# Reading a nanobody interface with Hemicentin-2

The target was Hemicentin-2 from Caerostris darwini, possibly a single domain of it.

Target sequence: MHFSVAVLSEIFLEAMVDTSAKMPCSVLQKTDDNVEFIFWYKNDGVNALYTLDARSRPLGEASHVRNETYGDRVKFYVTATQPYLQLDSLRADDSGAYFCRVDYQWSATELTKVNLIVIGKFFM

Starting nanobody: QVQLVESGGGLVQAGGSLRLSCAASRRTDRISEMAWFRQAPGKEREFVAKIRLSDGATTYGDSVKGRFTISRDNAEYLVYLQMDSLKPEDTAVYYCAARFRPVIDPRIPTPKYWGQGTQVTVSS

Here is the predicted structure of the unmutated complex.
């Protein structure tokens, strides 16, 4: 059995200040395995900005925990056909690399990287 | 860290039996579940059986139910897979896996360990 950390995709997104971004996360249905956790990180941050805990329950019944810095600006839509993190009311300092880490019960952890660039209206 | 070593693989005629063993490199009460998986060439890995060490509860894959038995040696942290009524379709590399109890901090992935595998070949 070969288990490896899978970098499923690297995605580049641009969005305007004061709008929203939808950052996809690849969550694969794996035979004979289950999702335990999904975490979102920004850049090299050590604290997740969003945690989904699906231990011992279906993914749609998972517990969701947000970092208070983001508060109501962030919501993870895990049951969508393509799961995504929505970040609202974008600010310039929201630009960065976002990582979605999916931890499974037995399979290797998988990562999705989203590079978000937030564009101002006029300035510079 | 913990290393898992499988043994007992080999060549056997269809209808025969084999007993696989899996030993952890150190005895620890932090292991919560142990499991067997298998992978045949060109196929995805397949769950075979698991056992919860706290109460001995077992779960089997559909393809082996009734033919294979997972068991444990008391305080040795040895796990066995008794394989009876073997078929050519059971030919695969068999992997032992162990997972620890989840840690309180969800940012730390639950430790999982895999053996290097042992070949089982069932001739017709």
């Amino acid at each position: 059995m070969h288990f490896s950390v899978a970098v499923l995709s690297e995605i580049f997104l641009e969005a305007m200040v004061d709008t929203s971004a939808k950052m996809p996360c690849s969550v694969l249905q794996k035979t004979d395995d289950n999702v335990e956790f999904i975490f979102w990180y920004k850049n090299d941050g050590v604290n997740a900005l969003y945690t989904l805990d699906a231990r011992s329950r279906p993914l749609g019944e998972a517990s969701h925990v947000r970092n208070e810095t983001y508060g109501d600006r962030v919501k993870f839509y895990v049951t969508a056909t393509q799961p995504y993190l929505q970040l609202d009311s974008l600010r310039a300092d929201d630009s960065g690399a976002y990582f979605c880490r999916v931890d499974y019960q037995w399979s290797a952890t998988e990562l999705t990287k989203v590079n978000l660039i937030v564009i101002g209206k006029f300035f510079m | 860290q913990v290393q898992l070593v499988e043994s007992g693989g080999g060549l056997v005629q269809a209808g025969g039996s084999l007993r696989l063993s899996c030993a952890a490199s150190r005895r620890t009460d932090r292991i919560s579940e142990m499991a067997w998986f298998r992978q045949a060439p060109g196929k995805e890995r397949e769950f075979v059986a698991k056992i919860r060490l706290s109460d001995g509860a077992t779960t089997y894959g559909d393809s082996v139910k009734g033919r294979f038995t997972i068991s444990r040696d008391n305080a040795e942290y040895l796990v066995y897979l008794q394989m009876d009524s073997l078929k050519p379709e059971d030919t695969a590399v068999y992997y032992c896996a162990a997972r620890f109890r989840p840690v309180i901090d969800p940012r730390i992935p639950t430790p999982k360990y895999w053996g290097q595998g042992t070949q089982v070949t069932v001739s017709s």

All structures and outcomes here came from computational prediction, and real binding may differ. Numbering is sequential along each chain, not by an antibody scheme.

The starting design gathered E33 and A35 (CDR1), F37 and W114 (framework), and A97, R99 and K112 (CDR3) around the target's W106. Binder R99 also formed a salt bridge with target E36, while binder F47 met target D32. Further along CDR3, P106 rested on the target's strand residues F37 and F39.

## Trial 1: R107Y

In CDR3, R107 hydrogen-bonded to target N47 and, through its backbone, to target R101. With tyrosine there, predicted binding was greatly improved, and this became the current lead.

Y107 traded those bonds for packing on target V46, while binder P102 gained contact with target E36, F37 and R55. The benefit may have come from the loop resettling as much as from the ring itself.

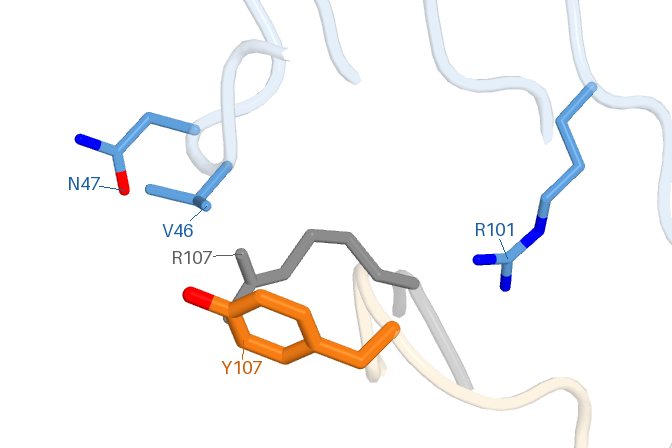
R107Y near target V46, N47 and R101, with the old binder laid onto the new pose (old side chain gray, new orange, target residues blue). Here and below, any dashes link polar atoms that lie close in one sampled model; the discussion ignores those that don't recur across predictions.

## Trial 2: A98K/V103A

Both CDR3 residues were peripheral: A98 grazed target W106, and V103 grazed target F37 and R55. The variant was expected to be a much weaker binder.

The replacements kept the same faint contacts, which left the loss unexplained.

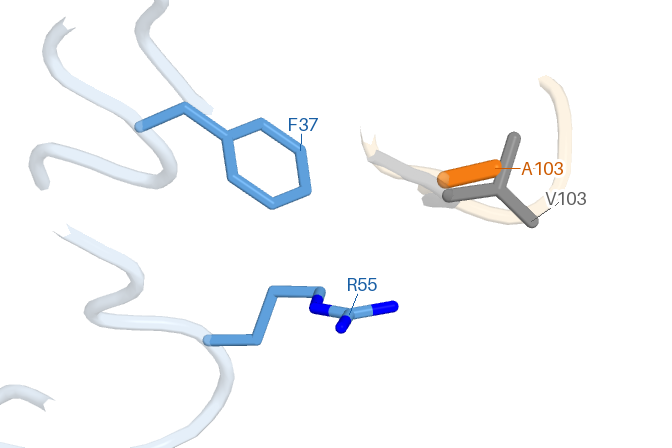
V103A beside target F37 and R55.

## Trial 3: F100D/P109F

In CDR3, F100 had no stable partner, while P109 lay against target R101 and T109. The modelled interface deteriorated sharply.

The variant could not be placed reliably on the target, so no new contacts could be read and neither change could be singled out.

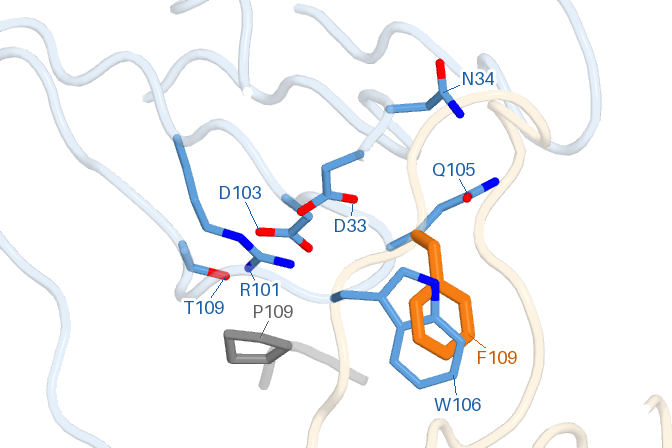
P109F near target R101, D103 and T109, with the variant laid onto the earlier design's pose.

## Trial 4: Y107R/I108K

The current lead's Y107 leaned on target V46, and its neighbor I108 on target F3. The pair was predicted to improve binding and was carried forward.

The restored R107 only brushed target Y41, V46 and R101, while K108 made a backbone hydrogen bond to that R101. Tyrosine was evidently dispensable, and the new bond may have reflected loop position more than lysine chemistry.

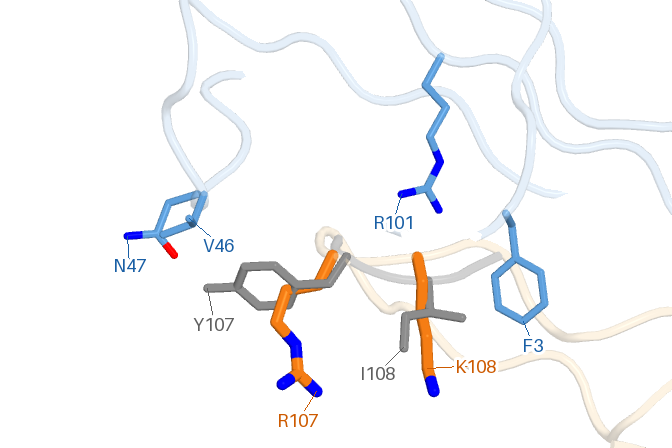
Y107R/I108K with target F3, V46, N47 and R101.

## Trial 5: F100D/K108I/P109F/P111K

Binder F100 and P111 lacked lasting contacts, K108 bonded through its backbone to target R101, and P109 touched target R101 and T109. Predicted binding was improved, making this the current lead.

I108 kept the backbone bond, and F109 additionally reached target F3, plausibly a favorable meeting of aromatic rings. Binder I104 gained packing on target T51 and R55, and binder P106 on target Y41. D100 and K111 had no steady partners. Since F100D/P109F had fared badly in trial 3, its effect apparently depended on the surrounding loop, which now carried R107 and K111.

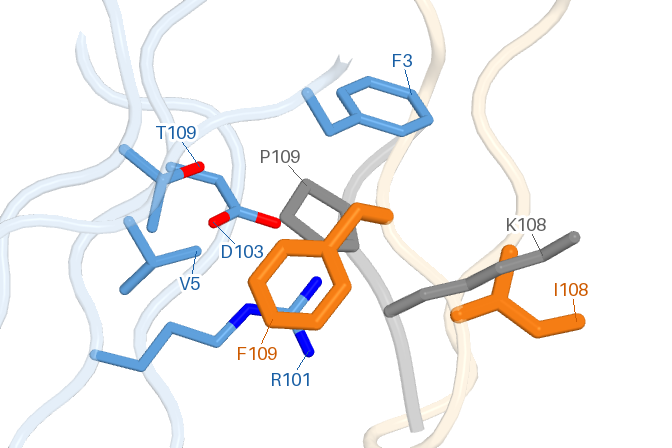
P109F and K108I with target F3, V5, R101, D103 and T109.

## Trial 6: D105E

D105, in CDR3, only skimmed target F39 and R101. Lengthening it by a methylene was predicted to impair binding severely.

E105 skimmed the same residues, while binder E33 lost its packing on target W106. Local contacts offered no explanation; perhaps the shorter aspartate supported the loop's shape.

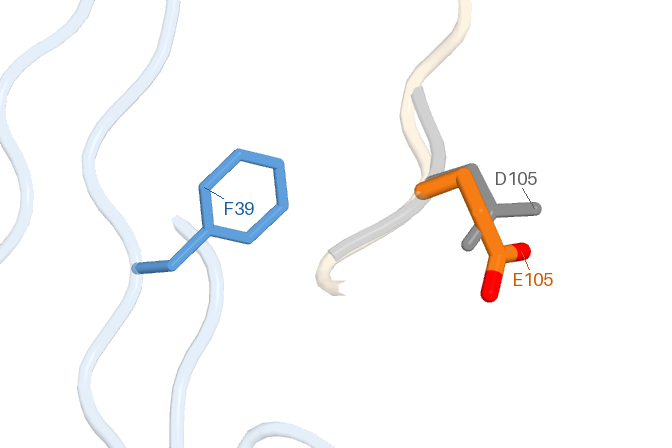
D105E beside target F39.

## Trial 7: F109P

Binder F109 lay against target F3, R101 and T109. With proline restored, the modelled interface deteriorated markedly.

P109 held only target R101, and binder I104, P106 and R107 lost contact with target T51, A48 and V46, respectively. This single change showed that phenylalanine mattered in the current lead, probably by spanning a patch beyond proline's reach and steadying the nearby loop.

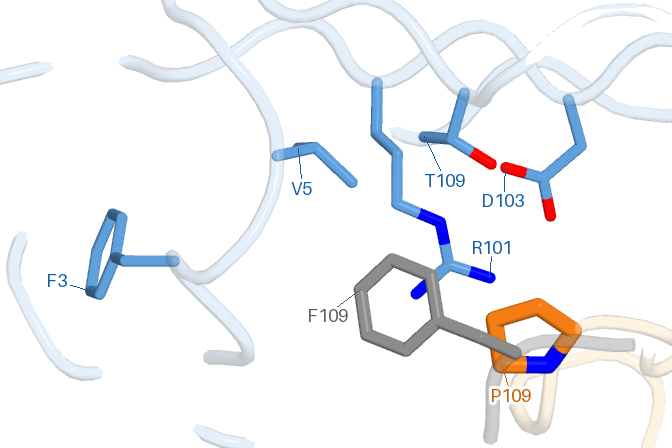
F109P with target F3, V5, R101, D103 and T109.

## Trial 8: I104N

I104, in CDR3, covered target F37, F39, T51, D53 and R55. Predicted binding was essentially unchanged with asparagine, and the current lead stayed.

N104 kept the packing on target F37 and hydrogen-bonded to target D53, while binder R107 bonded to target N47. On this partly aromatic, partly polar surface, hydrogen bonds seemed to offset lost packing.

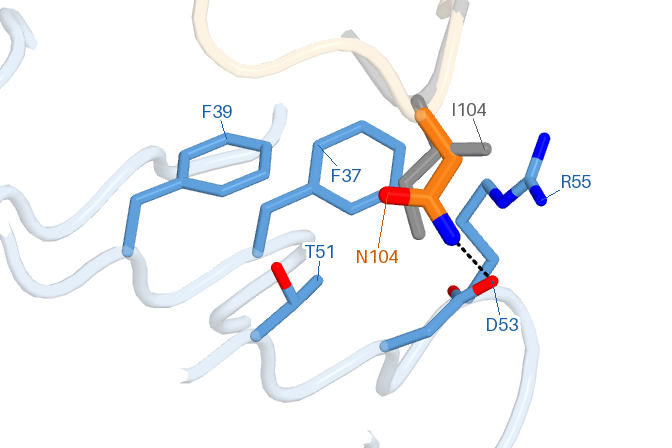
I104N with target F37, F39, T51, D53 and R55.

## Trial 9: V103I/I104L/R107Q/F109P

Binder V103 grazed target F37, I104 covered the patch from trial 8, R107 touched target V46, and F109 spanned target F3, R101 and T109. The result was expected to be a far weaker binder.

I103 remained peripheral and Q107 kept target V46, but L104 lost target D53 and R55, and P109 retained only target R101. F109P alone could have accounted for the decline, leaving the other changes unjudged.

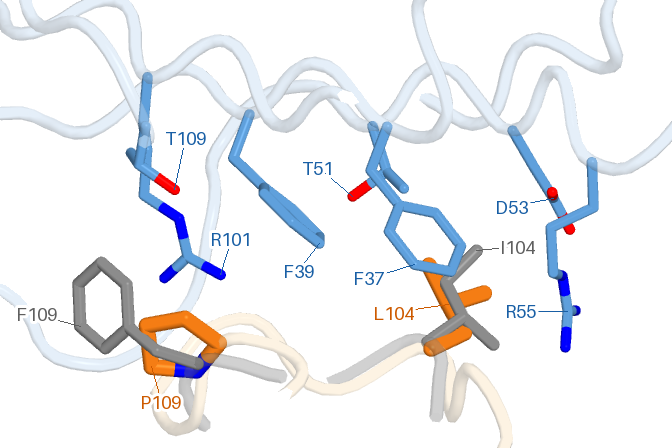
I104L and F109P with target F37, F39, T51, D53, R55, R101 and T109.

## Trial 10: A98G

A98, near the base of CDR3, made only glancing contact with target W106. Removing its methyl left predicted binding about the same, and the change was not kept.

G98 grazed the same tryptophan, suggesting that the methyl contributed little.

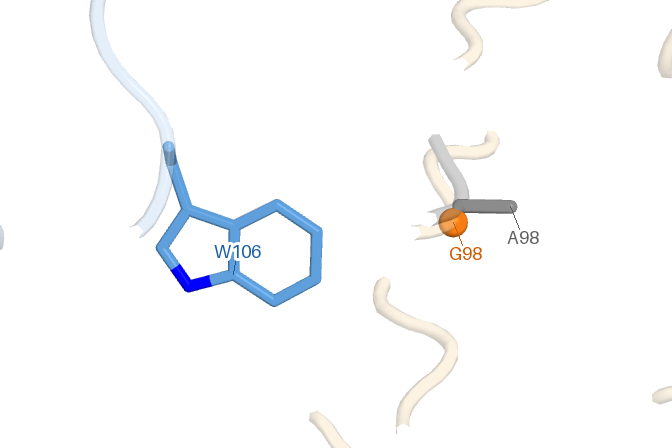
A98G beside target W106.

## Trial 11: K112F

K112, late in CDR3, hydrogen-bonded to the backbone of target Y104 and S107 and lay along target Q105 and W106. Predicted binding was strongly reduced.

F112 packed against target Q105, W106 and S107 but made neither bond, and binder I104 lost target T51 and D53. A ring cannot replace lysine's amine as a donor to backbone carbonyls, which likely cost the loop an anchor.

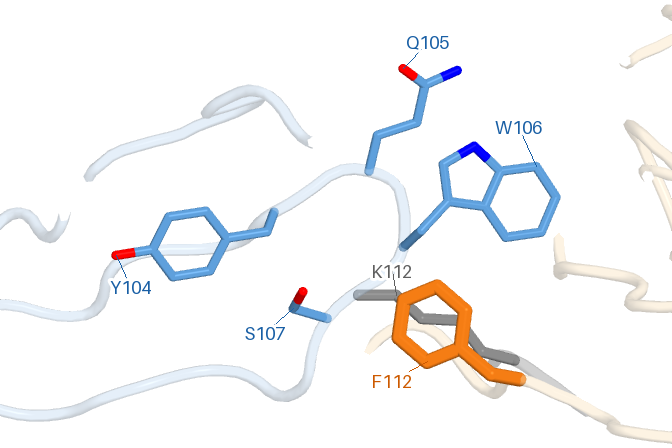
K112F with target Y104, Q105, W106 and S107.

## Trial 12: D105S/I108R/F109P/T110G

Binder D105 skimmed target F39 and R101, I108 bonded through its backbone to that R101, F109 covered its aromatic patch around target F3, and T110 had no regular partner. Together these changes were predicted to impair binding greatly.

S105 gained a backbone bond to target R101 as R108 lost one, and G110 stayed free. P109 again gave up target F3 and T109, a plausible cause, though the others may have contributed.

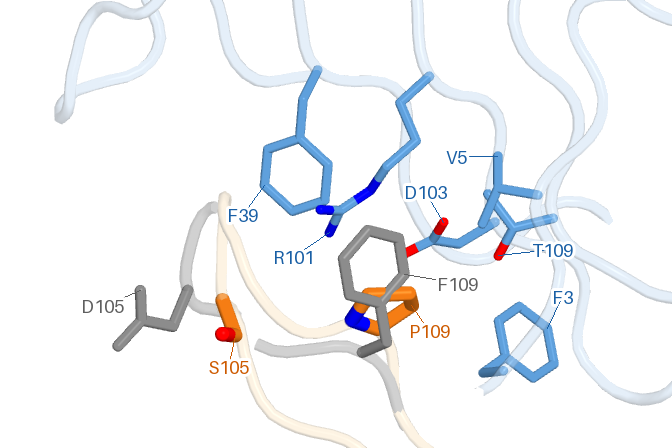
F109P and D105S with target F3, V5, F39, R101, D103 and T109.

## Trial 13: A35G

A35, in CDR1, sat against target W106. The modelled interface held about level, so the current lead was retained.

G35 no longer touched the target consistently. The other residues surrounding the tryptophan presumably sufficed.

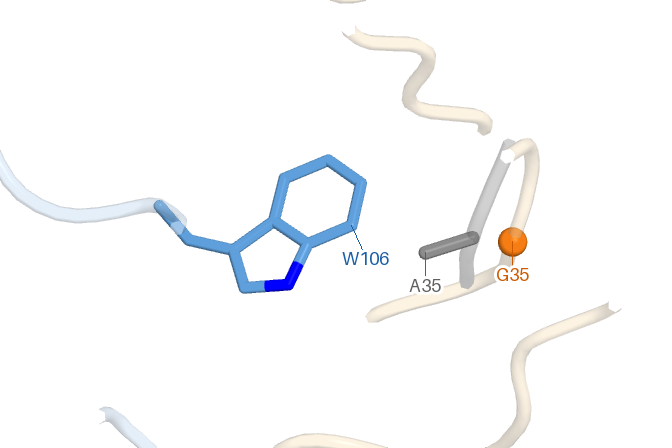
A35G beside target W106.

## Trial 14: F109P/T110P

Binder F109 rested on target F3, R101 and T109, whereas T110 made no persistent contact. Predicted binding was much reduced.

P110 reached target D103, but P109 merely brushed target S4 and R101. The added contact apparently could not make up for the missing aromatic ring.

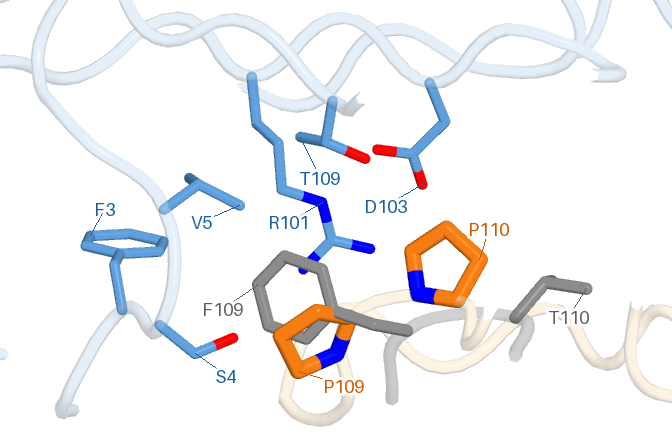
F109P/T110P with target F3, S4, V5, R101, D103 and T109.

## Trial 15: K111M/K112I

Binder K111 had no fixed partner, while K112 bonded to the backbone of target Y104 and S107 and touched target Q105 and W106. This variant was expected to be a considerably weaker binder.

M111 found target F3, but I112 kept only the packing on target W106. Losing the backbone bonds, as in trial 11, was the likely cause, although K111M was not tested alone.

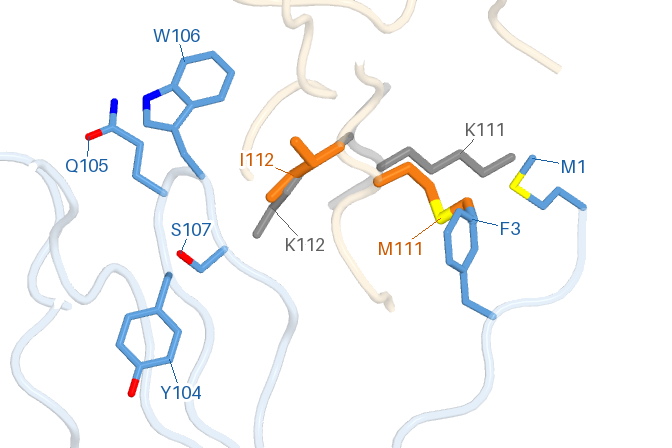
K111M/K112I with target M1, F3, Y104, Q105, W106 and S107.

## The final design and what the target wants

The best design came from trial 5. Positions 107 and 108 had returned to their original residues, leaving F100D/P109F/P111K. Its interface was confidently modelled, and it was expected to be a much stronger binder than the start.

Final sequence: QVQLVESGGGLVQAGGSLRLSCAASRRTDRISEMAWFRQAPGKEREFVAKIRLSDGATTYGDSVKGRFTISRDNAEYLVYLQMDSLKPEDTAVYYCAARDRPVIDPRIFTKKYWGQGTQVTVSS

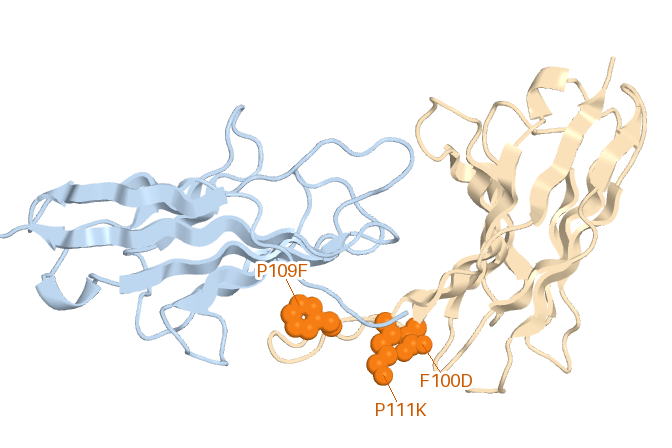
The final complex, with the target pale blue, the binder pale orange and side chains differing from the start as orange spheres.

The predictions favored a binder that surrounded target W106, kept its R99 paired with target E36, and laid P102, I104 and P106 across the strands bearing target F37 and F39. Of those contacts, binder position 104 accepted either isoleucine packing or asparagine hydrogen bonding, and position 35 tolerated glycine, as did nearby 98.

The clearest predicted preferences in the binder were phenylalanine at 109, against target F3, R101 and T109; lysine at 112, bonding to the target backbone on either side of W106; and aspartate over glutamate at 105. They argued against proline at 109 in the final loop, hydrophobic replacements at 112 and the A98K/V103A pair, and for judging each CDR3 change together with its neighbors.